The target is a bacterial protein containing the N-terminal domain of the delta/epsilon subunit of the ATP synthase F1 complex. Its site consists mostly of beta strands and their connecting loops, with exposed aromatic side chains and a pair of arginines.

Target sequence: MNTYTLQLRDALHSETVERVASFVGQDASGAFAVWAGHARFLTVLSFGLARYRQSEGPWRHVAVPGAVLYLCDGVLHLDTRRYLVDDDYQRISRRLQDELLAEEAQLGAVKQNLRRMEDEFLKRLARISQQGRGL

The starting design, a 69-residue minibinder: SKLEKITKEIFDRLLELGDIEEDDLDEIREMARDILEFKQMNSPISDEEIDEIIDRVMKLVKKYLKEKQ

In silico complex, binder last:
Amino acid sequence: MNTYTLQLRDALHSETVERVASFVGQDASGAFAVWAGHARFLTVLSFGLARYRQSEGPWRHVAVPGAVLYLCDGVLHLDTRRYLVDDDYQRISRRLQDELLAEEAQLGAVKQNLRRMEDEFLKRLARISQQGRGL
Amino acid sequence: SKLEKITKEIFDRLLELGDIEEDDLDEIREMARDILEFKQMNSPISDEEIDEIIDRVMKLVKKYLKEKQ
Repeated sequence: MNTYTLQLRDALHSETVERVASFVGQDASGAFAVWAGHARFLTVLSFGLARYRQSEGPWRHVAVPGAVLYLCDGVLHLDTRRYLVDDDYQRISRRLQDELLAEEAQLGAVKQNLRRMEDEFLKRLARISQQGRGL
Repeated sequence: SKLEKITKEIFDRLLELGDIEEDDLDEIREMARDILEFKQMNSPISDEEIDEIIDRVMKLVKKYLKEKQ
């Protein structure tokens, strides 16, 4: 049975999982599995759940707000701002909704505020330019 | 149909992820099952439908390998 290494990394934590036999995730194109021995592979995971299993082991669930996922030289890298891992599907599903979804909504609000501030700054620059010309 | 759409989705993703060889068939079957069991967690897919979709995917894979020769 061919296996690979999974490396999980977010802003604060990292962990390495040896002898991973299967990783299943979801990107914009749908669900997929990552297999040992395939060519280099790169994708972006959607907000939600993924899961992996080690040889002879149970599935473990991974929750992400999105992630870069790539396979290179037998190592599957998952890089994200935040990840959660849990054996219990119900518990991690609740954390996905309660923690990660709320964080994404908060980040969305910050992005909207920054866009409004940028727009206001551009309007001020246009007024300054017009005032300088209209002397 | 639902079964055709899921079958095509899985098959197309297999081709995107790398070259498929004849000695990969058992791994491909396992991978298709892993994907379908993952989808089953969040949608009403029966075990019988999973078995049918896997059979359809494996037929497409074998056809692809035969034409590749």

All structures and binding effects described here were predicted by computation, and none was measured in a laboratory.

Two binder helices faced the site. From the first, Arg13 formed a salt bridge with target Asp27, and Leu17 rested on target Phe41. From the second, Glu27 and Met31 met target Trp35, Glu30 and Asp34 paired with target Arg53, and Phe38 lay across the strands. Every swap below was made in the binder, and each variant was compared with the working design, the best one up to that point.

Met31Leu with Phe38Glu made the design much less likely to bind, by the model. Met31 had lain against target Ala33 and Trp35, and Phe38 against target Val24, Gly25, Ala31, Leu49, Ala50 and Arg51. The variant had no reliable pose. A carboxylate on that largely nonpolar patch was probably costly, though the two swaps could not be separated.

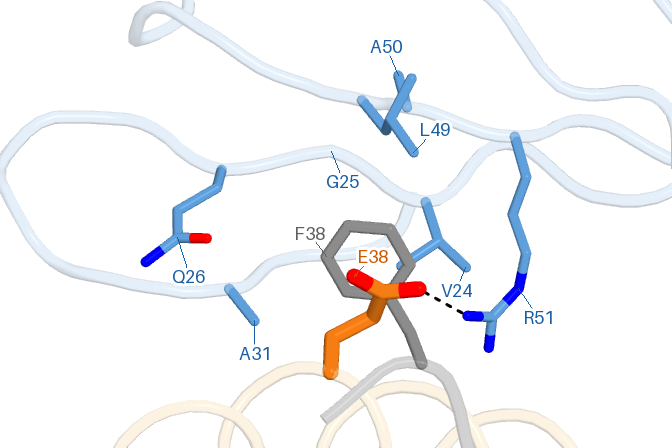
Phe38Glu near target Val24, Ala31, Leu49 and Arg51, with the old side chain gray, the new one orange and target residues blue. Throughout, dashed lines are the polar contacts of just the one model drawn; the text goes by what most predictions agree on, which may be fewer bonds.

Asp34Lys with Phe38Val was predicted to be very harmful, and the model could not place the binder with confidence. Asp34 had hydrogen-bonded to target Ser22, paired with Arg53 and touched Trp59. Lysine would bring a positive charge up to that arginine, while valine would cover much less surface than the phenyl ring.

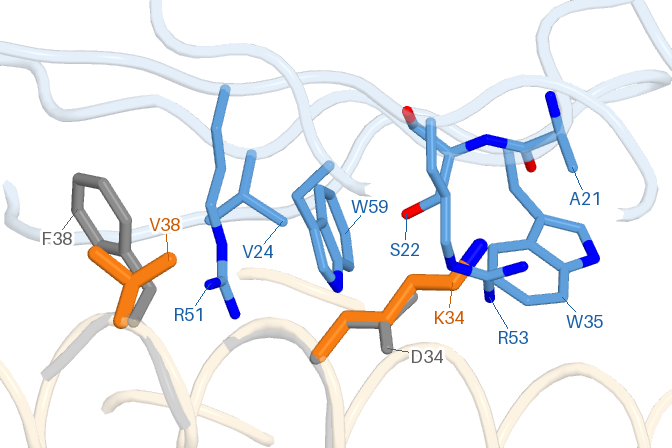
Phe38Val and Asp34Lys, laid onto the earlier design's pose, near target Ser22, Val24, Arg51, Arg53 and Trp59.

With Glu9Phe and Leu17Met, the modelled interaction stayed about the same. Glu9 had only grazed the target, whereas Phe9 settled against its Gly30 and Ala31. Position 17 traded target Phe41 for Phe32 and His38, including a backbone hydrogen bond to the histidine. The new contacts brought no net gain, and the starting design remained the working design.

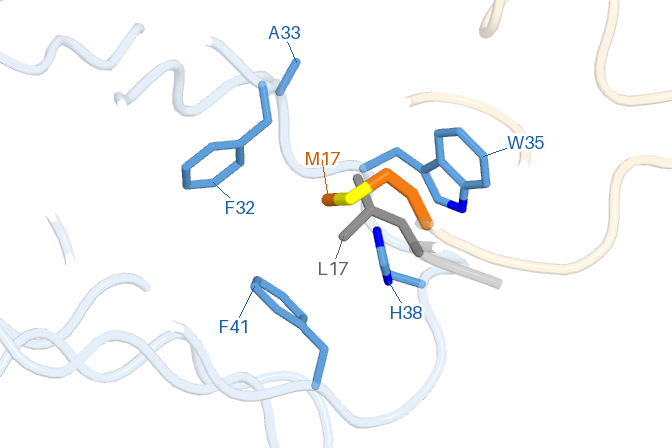
Leu17Met near target Phe32, His38 and Phe41.

Glu27His, Glu37Val, Lys39Glu and Met41Glu together made the modelled interaction much weaker. Glu27 had hydrogen-bonded to target Trp35, Glu37 had brushed Arg51, Lys39 had leaned on Ala31 and Met41 on Tyr89. No dependable pose emerged. Putting acids in place of two side chains that supplied nonpolar contact may have contributed.

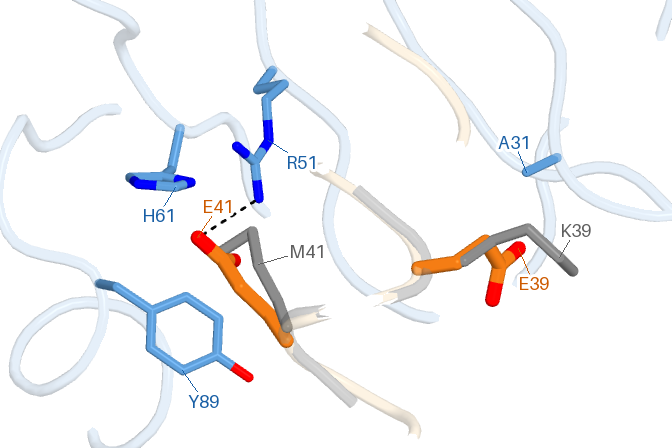
Met41Glu and Lys39Glu near target Ala31, Arg51, His61 and Tyr89.

Leu17Thr with Met31Lys was predicted to be helpful, and both swaps entered the working design. Thr17 left target Phe41 and hydrogen-bonded to His38. Lys31 kept methionine's contacts with target Ala33 and Trp35, reached Ser22 and hydrogen-bonded to the backbone of Ala21. Lysine's long carbon chain with a polar tip apparently suited this spot, despite the like charge of target Arg53 nearby. Elsewhere, binder Leu14 met target Trp35 and binder Lys39 left target Ala31. Neither swap could be credited alone.

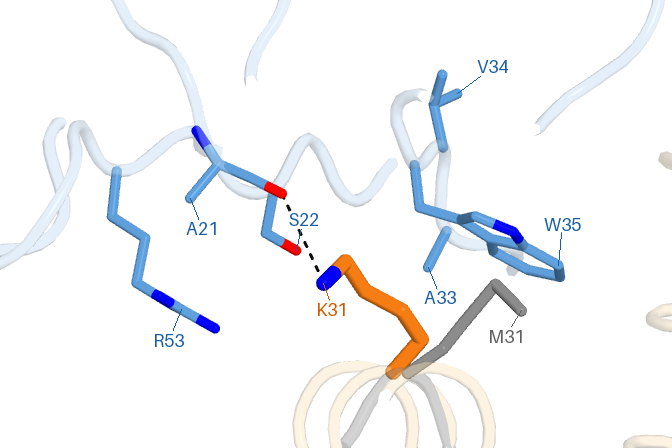
Met31Lys near target Ala21, Ser22, Ala33, Trp35 and Arg53.

Phe38Ile alone left the binder much less likely to bind, by the model. Isoleucine still touched target Val24 and Arg51 but lost Ala31, Leu49 and Ala50, and binder Leu14 came away from target Trp35. Hydrophobicity was evidently not enough, and the patch seemed to need the reach and flat face of the ring.

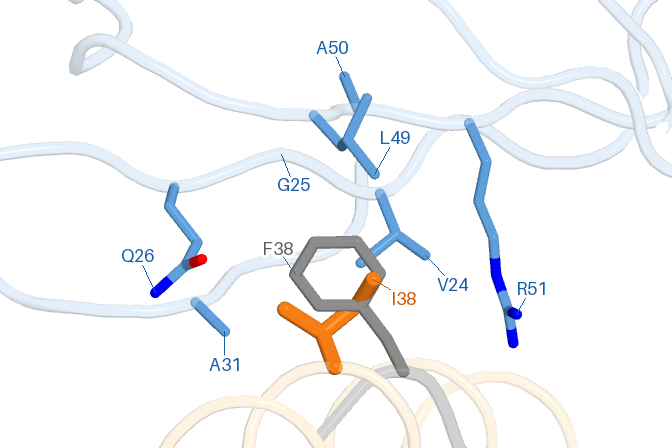
Phe38Ile near target Val24, Ala31, Leu49, Ala50 and Arg51.

The modelled interaction became far weaker with Arg13Glu, Glu27Met, Phe38Ala and Met41Glu, and the pose was uncertain. Arg13 had paired with target Asp27, which a glutamate would be expected to repel. The swaps also removed the Phe38 ring and replaced the side chains lying against target Trp35 (position 27) and target Arg51, His61 and Tyr89 (position 41), leaving several plausible causes.

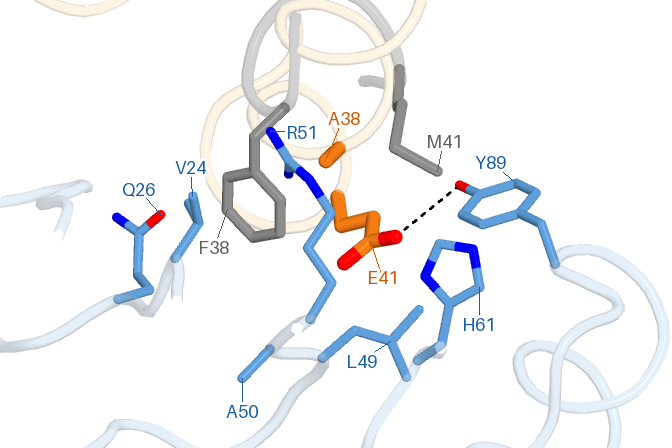
Phe38Ala and Met41Glu near target Val24, Leu49, Arg51, His61 and Tyr89.

Thr17Arg with Phe38Ala was predicted to be harmful. Arg17 lay against target His38 without threonine's hydrogen bonds, and Ala38 retained only target Arg51, to which binder Asp34 gained a backbone hydrogen bond. Losing the ring probably mattered, although the contacts did not explain why this pair suffered less than Phe38Ile alone.

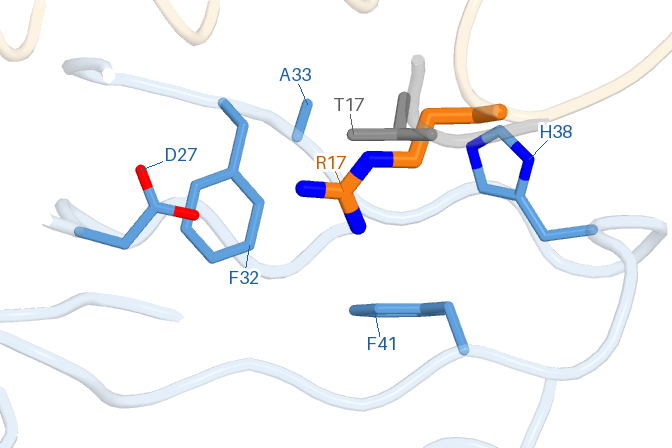
Thr17Arg near target Asp27, Phe32, His38 and Phe41.

A variant carrying Arg13Tyr, Lys31Leu, Phe38Gln and Met41Leu was far less likely to bind, by the model, and found no convincing pose. Tyrosine could not reproduce the salt bridge to target Asp27, nor leucine the hydrogen bond from Lys31 to target Ala21. Glutamine put a polar amide where the ring had been, and Leu41 offered less reach toward target Tyr89. Any of these may have contributed.

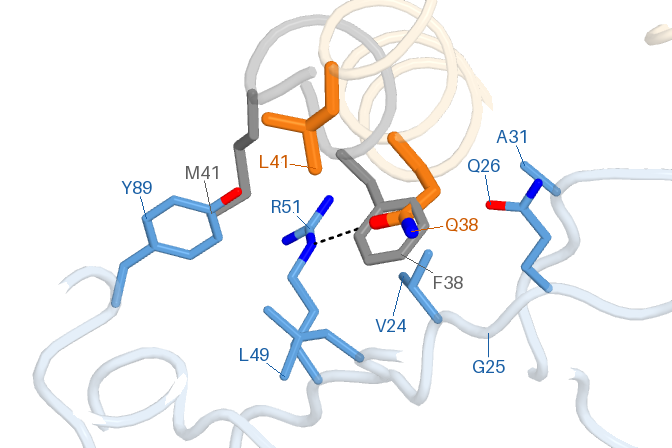
Phe38Gln and Met41Leu near target Val24, Leu49, Arg51 and Tyr89.

Glu27Asn with Asp34Thr weakened the modelled interaction greatly. Asn27 no longer held contact with target Trp35. Thr34 still touched target Trp59 but lost the Ser22 hydrogen bond and the Arg53 salt bridge. Binder Glu30 also lost Arg53, and binder Thr17 its bonds to target His38. New contacts with target Gly25 and Ala31 did not compensate, suggesting that the acidic pair helped hold the helix in place.

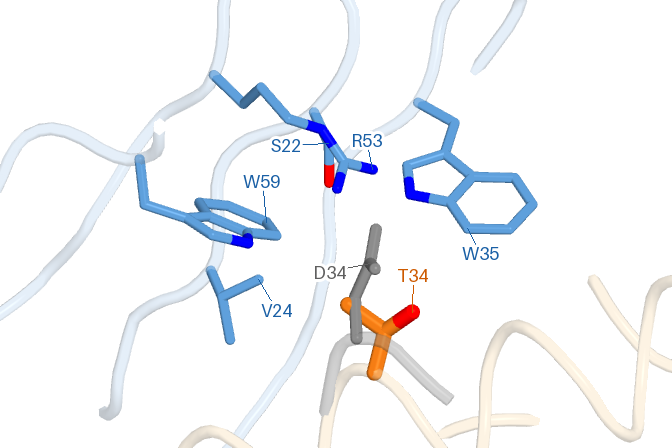
Asp34Thr near target Ser22, Arg53 and Trp59.

Leu14Lys with Asp34Leu was predicted to be highly harmful, with no trustworthy placement of the binder. Leu14 had rested on target Trp35, where the variant now offered a charged side chain. Leucine at 34 could bond with neither target Ser22 nor Arg53, so this result also fitted a need for an acid there.

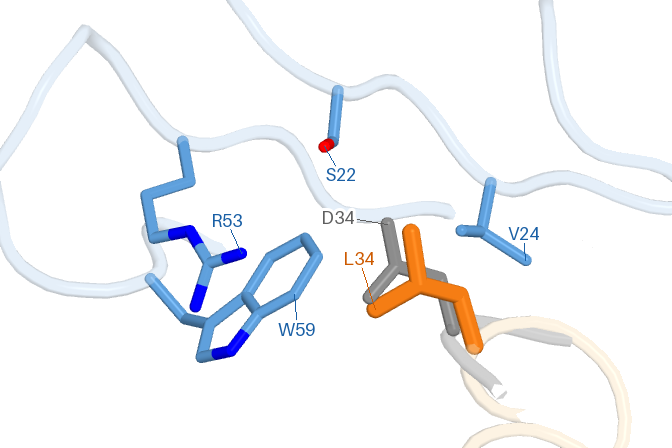
Asp34Leu near target Ser22, Arg53 and Trp59.

Glu16Gln, Glu27Gln, Glu37His and Met41Lys made the design less likely to bind, by the model. Positions 16 and 37 stayed at the fringe of the interface. Gln27 kept target Trp35 and added a hydrogen bond to Asn2, while binder Asp34 gained a backbone bond to target Arg51. However, Lys41 touched only target Tyr89, giving up Arg51 and His61, and binder Asn42 lost its bond to that tyrosine. Removing three acids and adding a lysine may also have been unfavorable opposite the target's arginines.

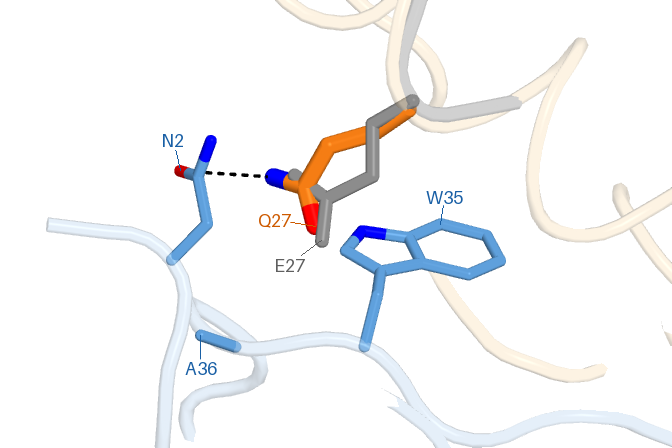
Glu27Gln near target Asn2, Trp35 and Ala36.

With Leu14Thr alone, the modelled interaction got stronger, and the swap was carried forward. Leucine had touched target Trp35, whereas threonine made no consistent target contact. Instead, binder Ile20 and Asp24 closed on the tryptophan, and binder Thr17 exchanged its backbone bond to target His38 for a backbone-to-backbone bond with Ala39. The benefit therefore seemed indirect, with the smaller side chain perhaps letting its neighbors settle around the indole.

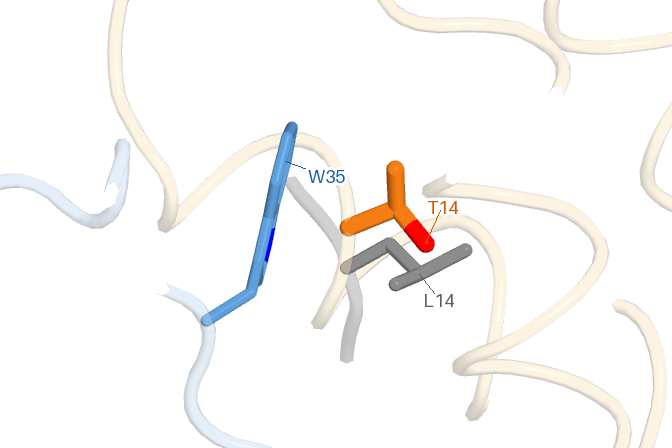
Leu14Thr near target Trp35.

Glu9Phe, Arg13Ala, Thr17Leu and Lys31Val were together predicted to be very harmful, leaving the pose unresolved. The replaced side chains had included hydrogen-bond partners for the backbone of target Ala31 (Glu9) and Ala21 (Lys31), and the charge partner of target Asp27 (Arg13). Thr17 had lain against target Trp35 and His38. Since Phe9 and Leu17 had each been tolerated in earlier designs, positions 13 and 31 were the likelier causes.

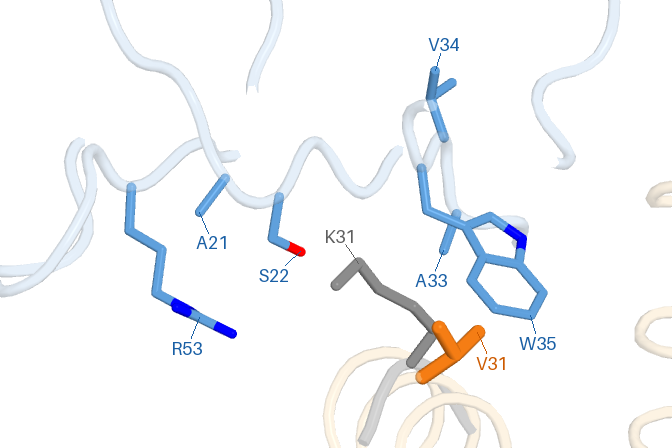
Lys31Val near target Ala21, Ser22, Ala33, Trp35 and Arg53.

After Glu37Ile and Lys39Ile, the binder was much less likely to bind, by the model. Position 37 still skimmed target Arg51, and position 39 still touched target Ala31, so the contacts did not account for the drop. Two beta-branched residues in place of charged, helix-friendly ones may have unsettled the helix around binder Phe38.

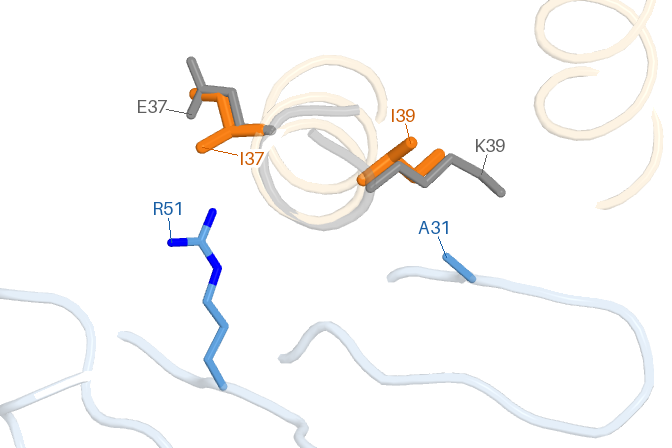
Lys39Ile and Glu37Ile near target Ala31 and Arg51.

Glu9Asn, Thr17Gln, Glu27Asp and Ile35Thr strengthened the modelled interaction, and all four joined the working design. Position 9 moved its hydrogen bond from the backbone of target Ala31 to that of Ser29. Gln17 kept the backbone link to target Ala39, bonded to the backbone of Ala33 and Trp35, and lay against Trp35 and Phe41. Thr35 preserved isoleucine's contacts with target Ala31 and Phe32 while bonding to the Ala33 backbone. Asp27 drew back to a faint contact with target Trp35, but binder Thr14 now touched that residue and formed a backbone hydrogen bond with it, and binder Lys31 reached target Val34. Satisfying exposed backbone groups plausibly drove the gain, though no swap was isolated.

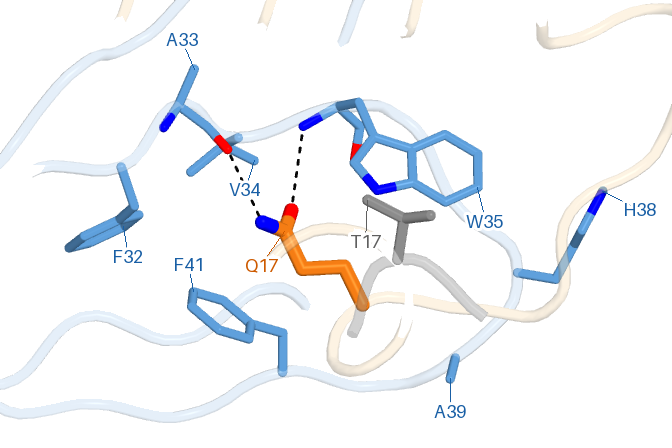
Thr17Gln near target Ala33, Trp35, Ala39 and Phe41.

That variant was the best overall. It carried Glu9Asn, Leu14Thr, Leu17Gln, Glu27Asp, Met31Lys and Ile35Thr relative to the start, and by the model it was far more likely to bind, with a confidently predicted interface.

Final sequence: SKLEKITKNIFDRTLEQGDIEEDDLDDIREKARDTLEFKQMNSPISDEEIDEIIDRVMKLVKKYLKEKQ

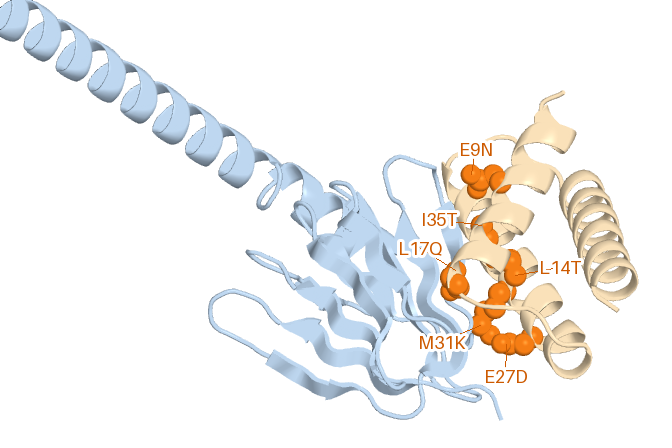
The whole final complex, with the target pale blue, the binder pale orange and side chains that differ from the start as orange spheres.

For this target, the predictions favored a phenylalanine at binder position 38, spanning target Val24, Ala31, Leu49, Ala50 and Arg51. They also favored complementary charges, with binder Asp34 and Glu30 facing target Arg53 and binder Arg13 facing target Asp27. Every variant that replaced Phe38, Asp34, Arg13 or Met41, the contact for target Tyr89, fared worse in the model, though only Phe38 was changed alone.

Around target Trp35, the predictions favored a small threonine at binder position 14, with binder Gln17, Ile20, Asp24, Ile28 and Lys31 surrounding the ring. Along the target's exposed backbone they favored side chains able to hydrogen-bond, namely binder Asn9, Gln17, Lys31 and Thr35, all introduced in combinations. They argued against aliphatic or polar substitutes for the ring at 38, against removing or reversing the paired charges, and against placing isoleucines at both 37 and 39.